# Designing a minibinder against a TetR-family regulator

The target was a TetR-family transcriptional regulator from an unclassified Lachnospiraceae bacterium, possibly one domain of it: MAVSTKQSIIDCTIALAETKPLRKITVGEIVKQCGITRNTFYYHFHDIYDVLDSAIQEKIKVLELSDPADDDKVLFDIIEFTVMYKKVWKNLYKTLGQETLQKSVIGMIHNVFVKYINLHLADYRLSDIDMGIISTYYEEALFGVLVRWIRGESHGDTPEEMHAISERIRVIFTGCLDLMIENIKKNPQ

The starting design was a 66-residue minibinder: MSKYEDFENMSEEEKKKRLAEYFGEFLAKMDLYLEERFKNGGSPKAKQLLKEMFETIKKMLIVILS

In silico complex, binder last:
Amino acid sequence: MAVSTKQSIIDCTIALAETKPLRKITVGEIVKQCGITRNTFYYHFHDIYDVLDSAIQEKIKVLELSDPADDDKVLFDIIEFTVMYKKVWKNLYKTLGQETLQKSVIGMIHNVFVKYINLHLADYRLSDIDMGIISTYYEEALFGVLVRWIRGESHGDTPEEMHAISERIRVIFTGCLDLMIENIKKNPQ
Amino acid sequence: MSKYEDFENMSEEEKKKRLAEYFGEFLAKMDLYLEERFKNGGSPKAKQLLKEMFETIKKMLIVILS
């Protein structure tokens, strides 16, 4: 299937941006790379930054069209977006350092995990110690997987690979949290 | 003028600071998004938060590519 002219401009611009800073990329270079005219470029975009804006807006539009009740589809699209922008994660790791990235990411995961557990445990409350043990286990494992992925030490370079890995994780860990909670209920603090 | 002119003239230290700020914004939005998903599913609020997360990713990408 033929790629649209608009999508061709986006692809060419991103390819050029992998080799040099955006400020050094000209419309002339883009049109030469794409085999189009300057008039064709300006028909679609105001400038090079508008090209990047349009690429992001297309992904947002796809997500906005998702069925609100389809949680799996939304998570699928987030995974796909994350893999497509692996460069952002690699740069964050390089620029901010592992310690800063870890503190920020683990802090966010912790807050979300605690909220998730409290929402779904109904009548039972975990002690601070038990909550800390379980959340730390998942937080450190998830961050470790992220770092290995950033370093190229694991699979998941395509959305298809990442979704396959995510499905295996879901299958392997089904019921694990439930079992942990049942063990705690049988041996309360 | 371009709405991205500020990024074109940033020093490397200014880029690092701006990237850290945007990453903090991204994580804050993700926290709110996931909380909304857990409570209310794919509500309009959840979709708006997701959209804001992607807008923040865009800002980070522009800094990185500058």

The site was mostly helical. Hydrophobic target residues such as Ile56, Phe81, Val88, Leu92 and Met108 lay alongside charged ones, including Arg23, Asp53, Glu64, Asp71 and Lys115. The binder met them chiefly with its second and third helices.

All structures and binding effects here are model predictions, not experimental findings. Every mutation was made in the binder, and each design was compared with its parent, the best design up to that point.

## Design 1: R37Y

Arg37, in helix 2, lay against the target's Val74 and Asp71, forming a salt bridge with the latter. What R37Y did, in essence, was leave predicted binding as it was, so the parent stayed. Tyrosine rested on Asp71 and hydrogen-bonded to its backbone, perhaps compensating for the lost charge pair.

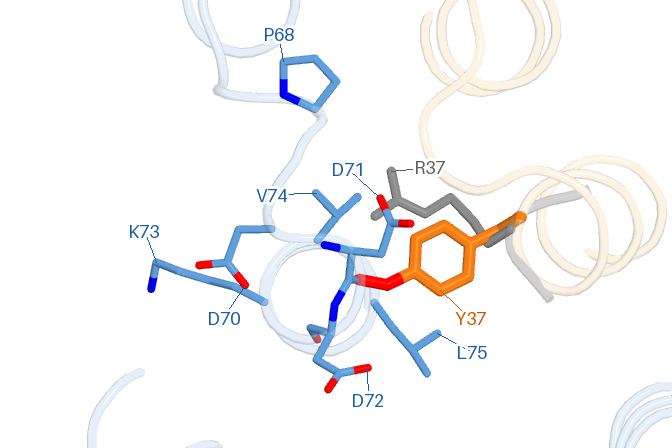
R37Y near target Asp71 and Val74, with the old side chain gray, the new one orange and the target's residues blue. Dashes in these pictures mark polar contacts in a single prediction; the text counts only contacts that most of the models share.

## Design 2: Y4F and L19F

Tyr4, in the N-terminal loop, touched target Tyr49, while Leu19 in helix 2 lay on target Leu92 and Thr95. In predicted binding, the advantage went to the parent. The variant could not be placed reliably on the target, so its contacts offered no explanation.

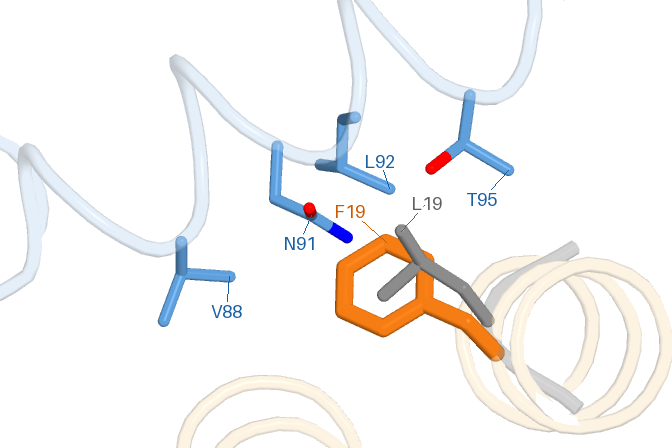
L19F with target Val88, Asn91, Leu92 and Thr95.

## Design 3: D31S and L61I

Asp31 in helix 2 formed a salt bridge with target Lys115, and Leu61 in helix 3 sat against target Tyr85 and Val88. The pair amounted to an upgrade in predicted binding, and this design became the parent.

Ser31 only grazed the target, so its former salt bridge appeared dispensable. Ile61 kept target Val88 and exchanged Tyr85 for Ile56, while the binder's Ile57 and Met60 picked up target Trp89 and Leu92. Isoleucine's branching may have seated helix 3 better, although neither mutation was tested alone.

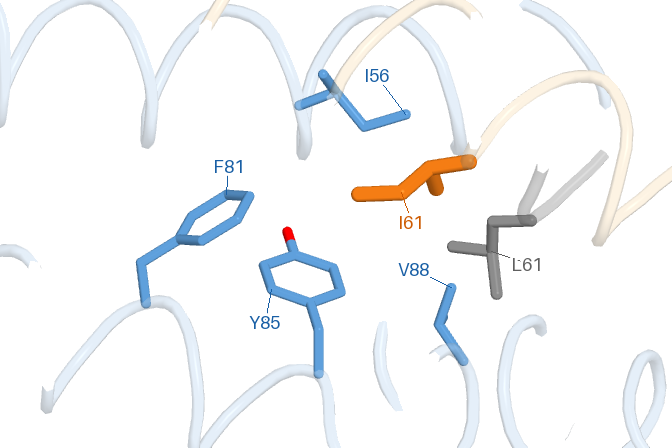
L61I among target Ile56, Phe81, Tyr85 and Val88.

## Design 4: K16S and G42A

Lys16 in helix 2 leaned on target Thr95, and Gly42, in the loop after that helix, skimmed target Pro68 and Ala69. The mutations reduced predicted binding and were dropped. Ala42 met Pro68, but Ser16 scarcely reached Thr95. Losing lysine's long aliphatic stem, or glycine's freedom in the loop, could have been responsible.

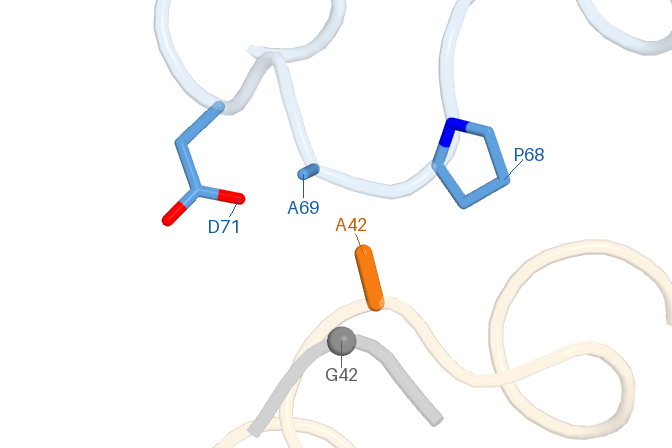
G42A beside target Pro68, Ala69 and Asp71.

## Design 5: K58L and S66N

Lys58 in helix 3 paired with target Asp53 and touched Ile56. The C-terminal Ser66 brushed target Pro21, Leu22, Arg23 and Tyr49. Against the parent, the variant had the advantage in predicted binding, and both mutations were carried forward.

Leu58 nestled against target Leu52, Asp53 and Ile56. Asn66 touched target Leu22 and hydrogen-bonded with Arg23 and Tyr49. Broader nonpolar contact, a better anchored terminus, or both plausibly outweighed the lost salt bridge.

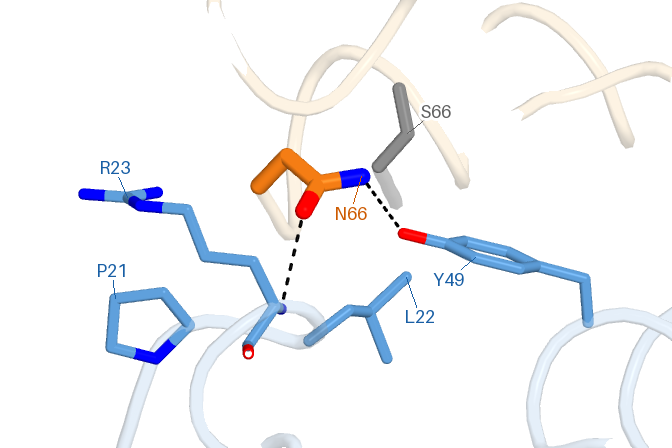
S66N with target Pro21, Leu22, Arg23 and Tyr49.

## Design 6: L34Q and L58T

Leu34 in helix 2 rested on target Val112, and Leu58 covered target Leu52, Asp53 and Ile56. This pair was a large downgrade in predicted binding, and the parent stood. Gln34 still reached Val112, but brought a polar amide to a nonpolar partner. The shorter Thr58 retained only Ile56. Both probably weakened hydrophobic packing, in unknown shares.

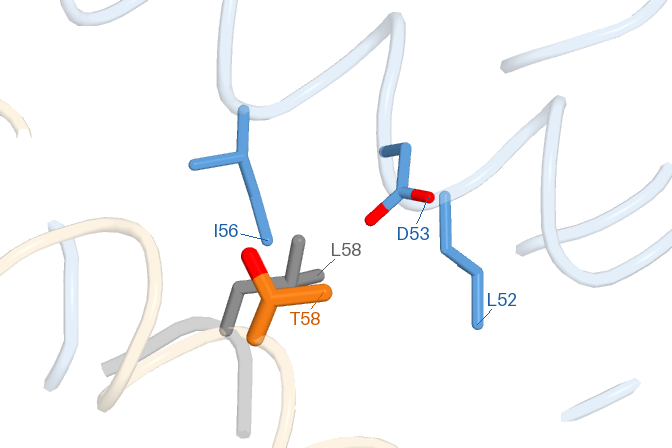
L58T facing target Leu52, Asp53 and Ile56.

## Design 7: F23I and N66D

Phe23 in helix 2 contacted target Leu92, Leu101 and Val105, while Asn66 hydrogen-bonded with target Arg23 and Tyr49. What the mutations did was sharply reduce predicted binding, and neither was kept.

Ile23 made only glancing contacts, apparently too small to replace the ring. Asp66 lost the hydrogen bonds, and its negative charge found no salt bridge with nearby target Arg23. Unlike an amide, a carboxylate cannot donate a hydrogen bond, which may have mattered.

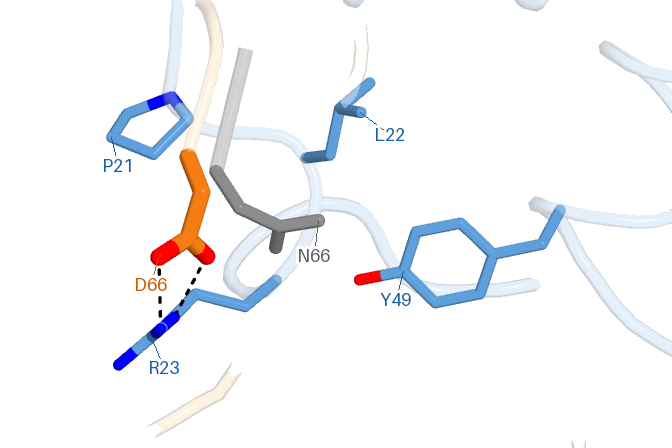
N66D near target Leu22, Arg23 and Tyr49.

## Design 8: K51R

Lys51 in helix 3 lay along target Ile60 and formed a salt bridge with Glu64. Variant and parent were roughly tied in predicted binding, so the parent remained. Arginine preserved those interactions and added a hydrogen bond to target Gln57, with no evident benefit.

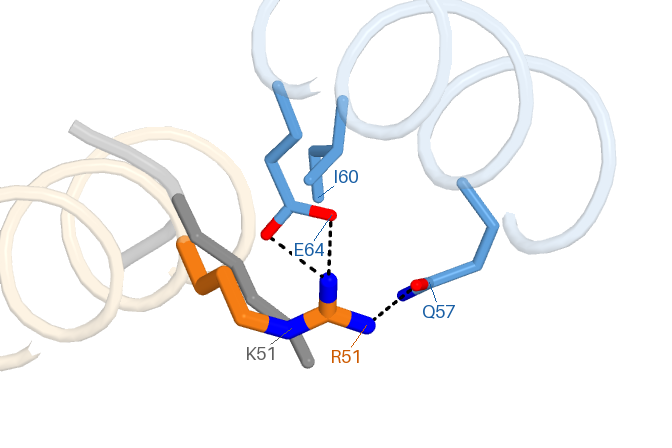
K51R with target Gln57, Ile60 and Glu64.

## Design 9: E8M and L27F

Glu8 in helix 1 touched target Arg23 and hydrogen-bonded to Tyr49. Leu27 in helix 2 lay on target Ser104, Val105 and Met108. Together the mutations were a steep downgrade in predicted binding and were discarded. Met8 lost the hydrogen bond and hardly met either partner, while Phe27 kept leucine's neighbours. The lost polar anchor was the more visible cause, though the ring may also have fitted poorly.

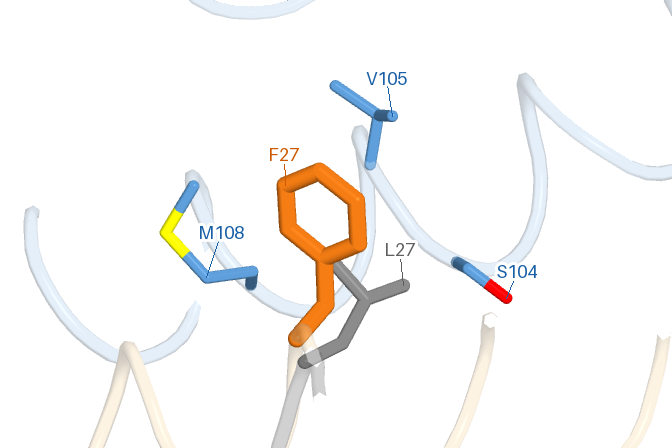
L27F against target Ser104, Val105 and Met108.

## Design 10: F23V and L58W

Phe23 spanned target Leu92, Leu101 and Val105, and Leu58 sat on target Leu52, Asp53 and Ile56. The net effect was weaker predicted binding, leaving the parent in place. Val23 held only Leu92, again suggesting a need for bulk. Trp58 touched Leu52 and Ile56 and hydrogen-bonded to the Leu52 backbone, but whether it helped or hurt was unresolved.

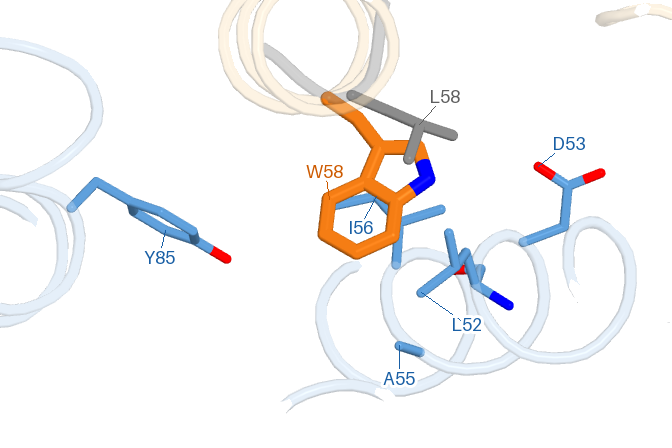
L58W with target Leu52, Asp53, Ile56 and Tyr85.

## Design 11: L19H and M30D

In helix 2, Leu19 contacted target Leu92 and Thr95, and Met30 contacted target Met108. The parent held a wide advantage in predicted binding and was retained. No dependable binding arrangement emerged for the variant. Placing polar histidine and charged aspartate against largely nonpolar surface would be costly, but no contacts could confirm this.

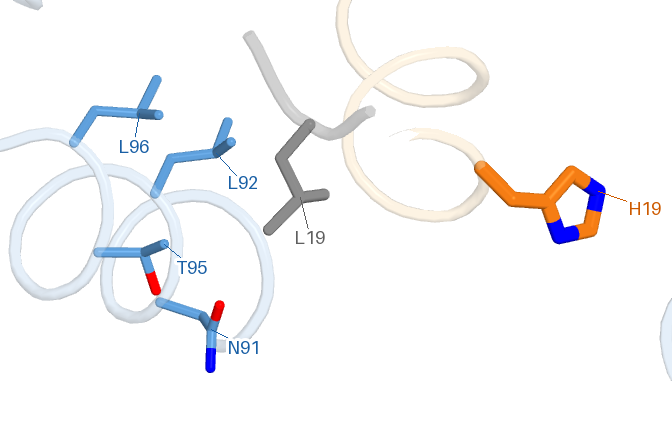
L19H, with the variant overlaid on the parent's pose, near target Asn91, Leu92, Thr95 and Leu96.

## Design 12: A20E

Ala20 in helix 2 was in marginal contact with target Leu96. A20E proved essentially neutral for predicted binding and was not adopted. Glutamate reached target Thr100, suggesting an edge position with room for a charged side chain but little to gain.

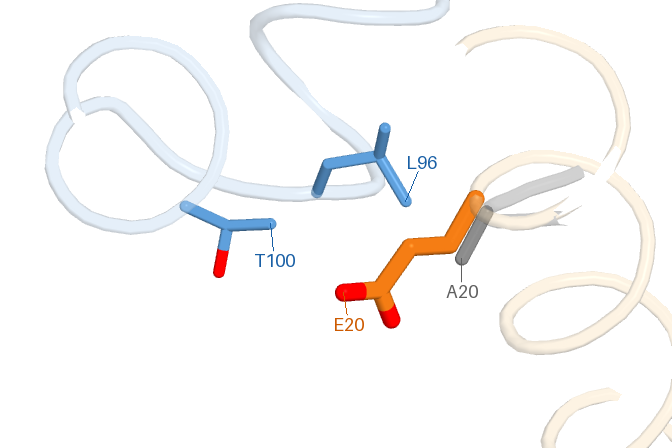
A20E beside target Leu96 and Thr100.

## Design 13: R37N

In this parent, Arg37 formed a salt bridge with target Asp71. What R37N did was lower predicted binding, so arginine stayed. Asn37 touched target Val74 but made no bond to Asp71. Since uncharged tyrosine had been tolerated, the likely shortfall was the reach needed for a polar contact, rather than charge alone.

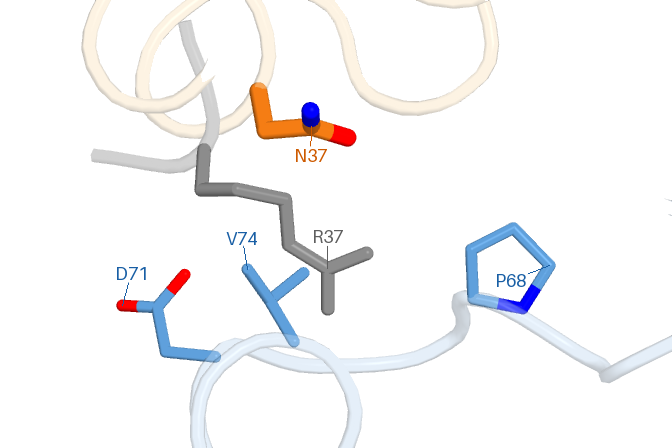
R37N with target Pro68, Asp71 and Val74.

## Design 14: K51M

Lys51 again lay on target Ile60 and paired with Glu64. The comparison of predicted binding came out about even, and the parent was kept. Methionine touched both residues without a salt bridge, implying that a long side chain served here whether charged or not.

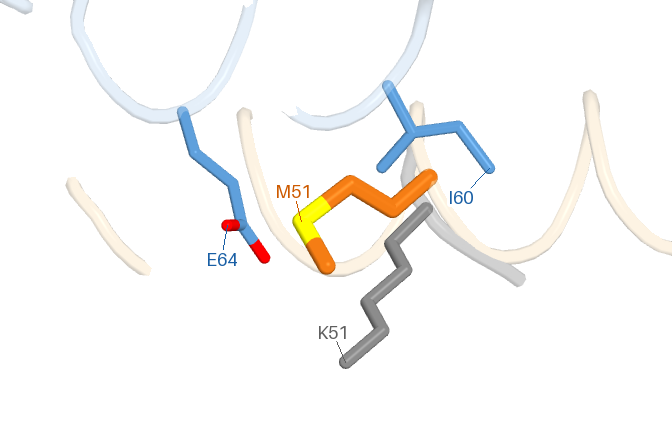
K51M against target Ile60 and Glu64.

## Design 15: F54G

Phe54 in helix 3 was set against target Ile60, Leu63 and Phe81. F54G was an upgrade in predicted binding and gave the new parent.

Glycine itself hardly touched the target. Elsewhere, the binder's Ser2, Ala20 and Phe23 gained target Tyr49, Leu96 and Trp89, respectively, while other contacts lapsed, including the salt bridge from binder Arg37 to target Asp71. Removing the ring may have let the helices settle differently. The contacts did not clearly explain the gain, particularly as glycine usually destabilizes helices.

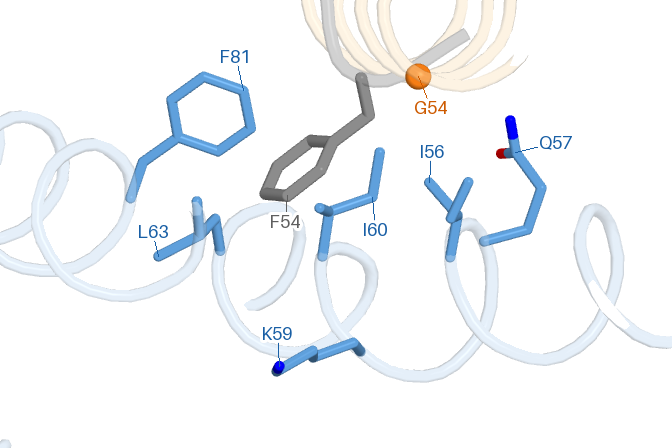
F54G with target Ile56, Gln57, Ile60, Leu63 and Phe81.

## Design 16: L27M and R37H

Leu27 lay on target Ser104, Val105 and Met108, while Arg37 now touched target Val74 and paired with Asp77. The two mutations weakened predicted binding and were set aside. Met27 kept the same partners. His37 met target Pro68 and Val74 but lost the salt bridge. This fitted a need for reach at position 37, although Met27 may have contributed.

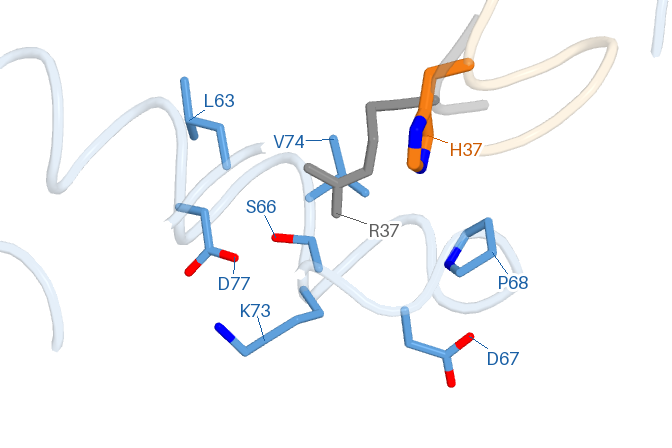
R37H among target Pro68, Val74 and Asp77.

## Design 17: L19F and A20G

Leu19 rested on target Leu92 and Thr95, and Ala20 now met target Leu96. In predicted binding, the advantage lay heavily with the parent, which was retained. Phe19 shifted to target Asn91 and Leu92, and Gly20 had no lasting contact. The binder's Phe23 and Phe26 lost target Val105 and Trp89, respectively. A bulkier residue beside a helix-loosening glycine may have unsettled this stretch.

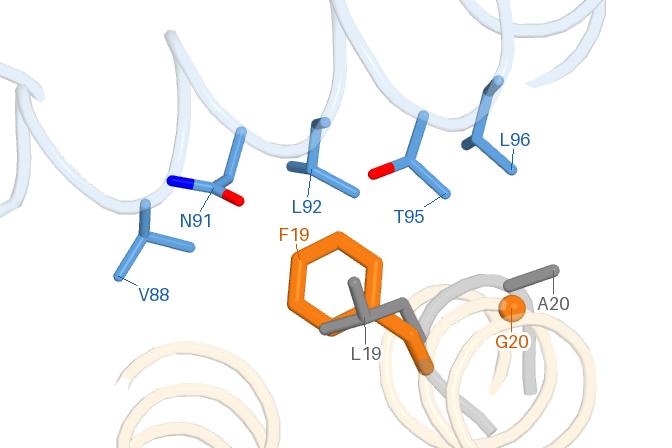
L19F and A20G near target Asn91, Leu92, Thr95 and Leu96.

## What the target wants from a binder

Design 15 was the best overall, carrying D31S, F54G, K58L, L61I and S66N. Its modelled interface was confident, and its predicted binding far exceeded that of the starting design.

Its sequence was: MSKYEDFENMSEEEKKKRLAEYFGEFLAKMSLYLEERFKNGGSPKAKQLLKEMGETILKMIIVILN

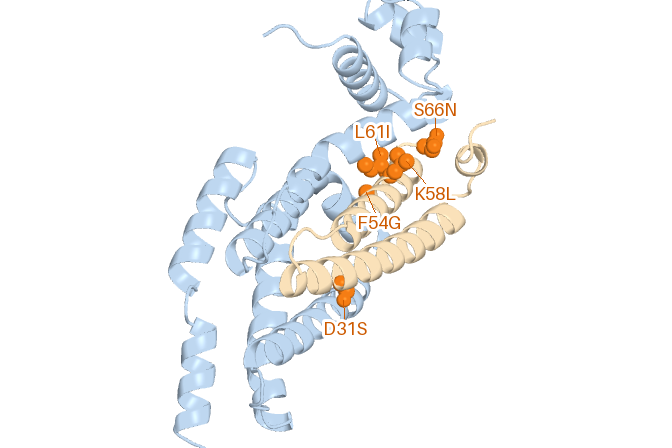
The final complex, with the target pale blue, the binder pale orange and side chains differing from the start shown as orange spheres.

The predictions favored a hydrophobic face on binder helix 2: leucine at 19 against target Leu92, an aromatic ring at 23 among target Trp89, Leu101 and Val105, and nonpolar side chains at 27, 30 and 34. On helix 3, they favored Leu58 and Ile61 around target Ile56, with glycine over phenylalanine at 54. Polar anchors were preferred near target Arg23 and Tyr49, supplied by the binder's Glu8 and Asn66.

Salt bridges appeared negotiable at binder positions 31, 51 and 58, while 37 seemed to need a long side chain able to make a polar contact. The predictions argued against asparagine at 37, smaller residues at 23, rings at 19, aspartate at 66 and polar substitutions at 30, 34 or 58. Most of these preferences came from paired mutations, so only the gain from F54G and the loss from R37N could be assigned to single changes.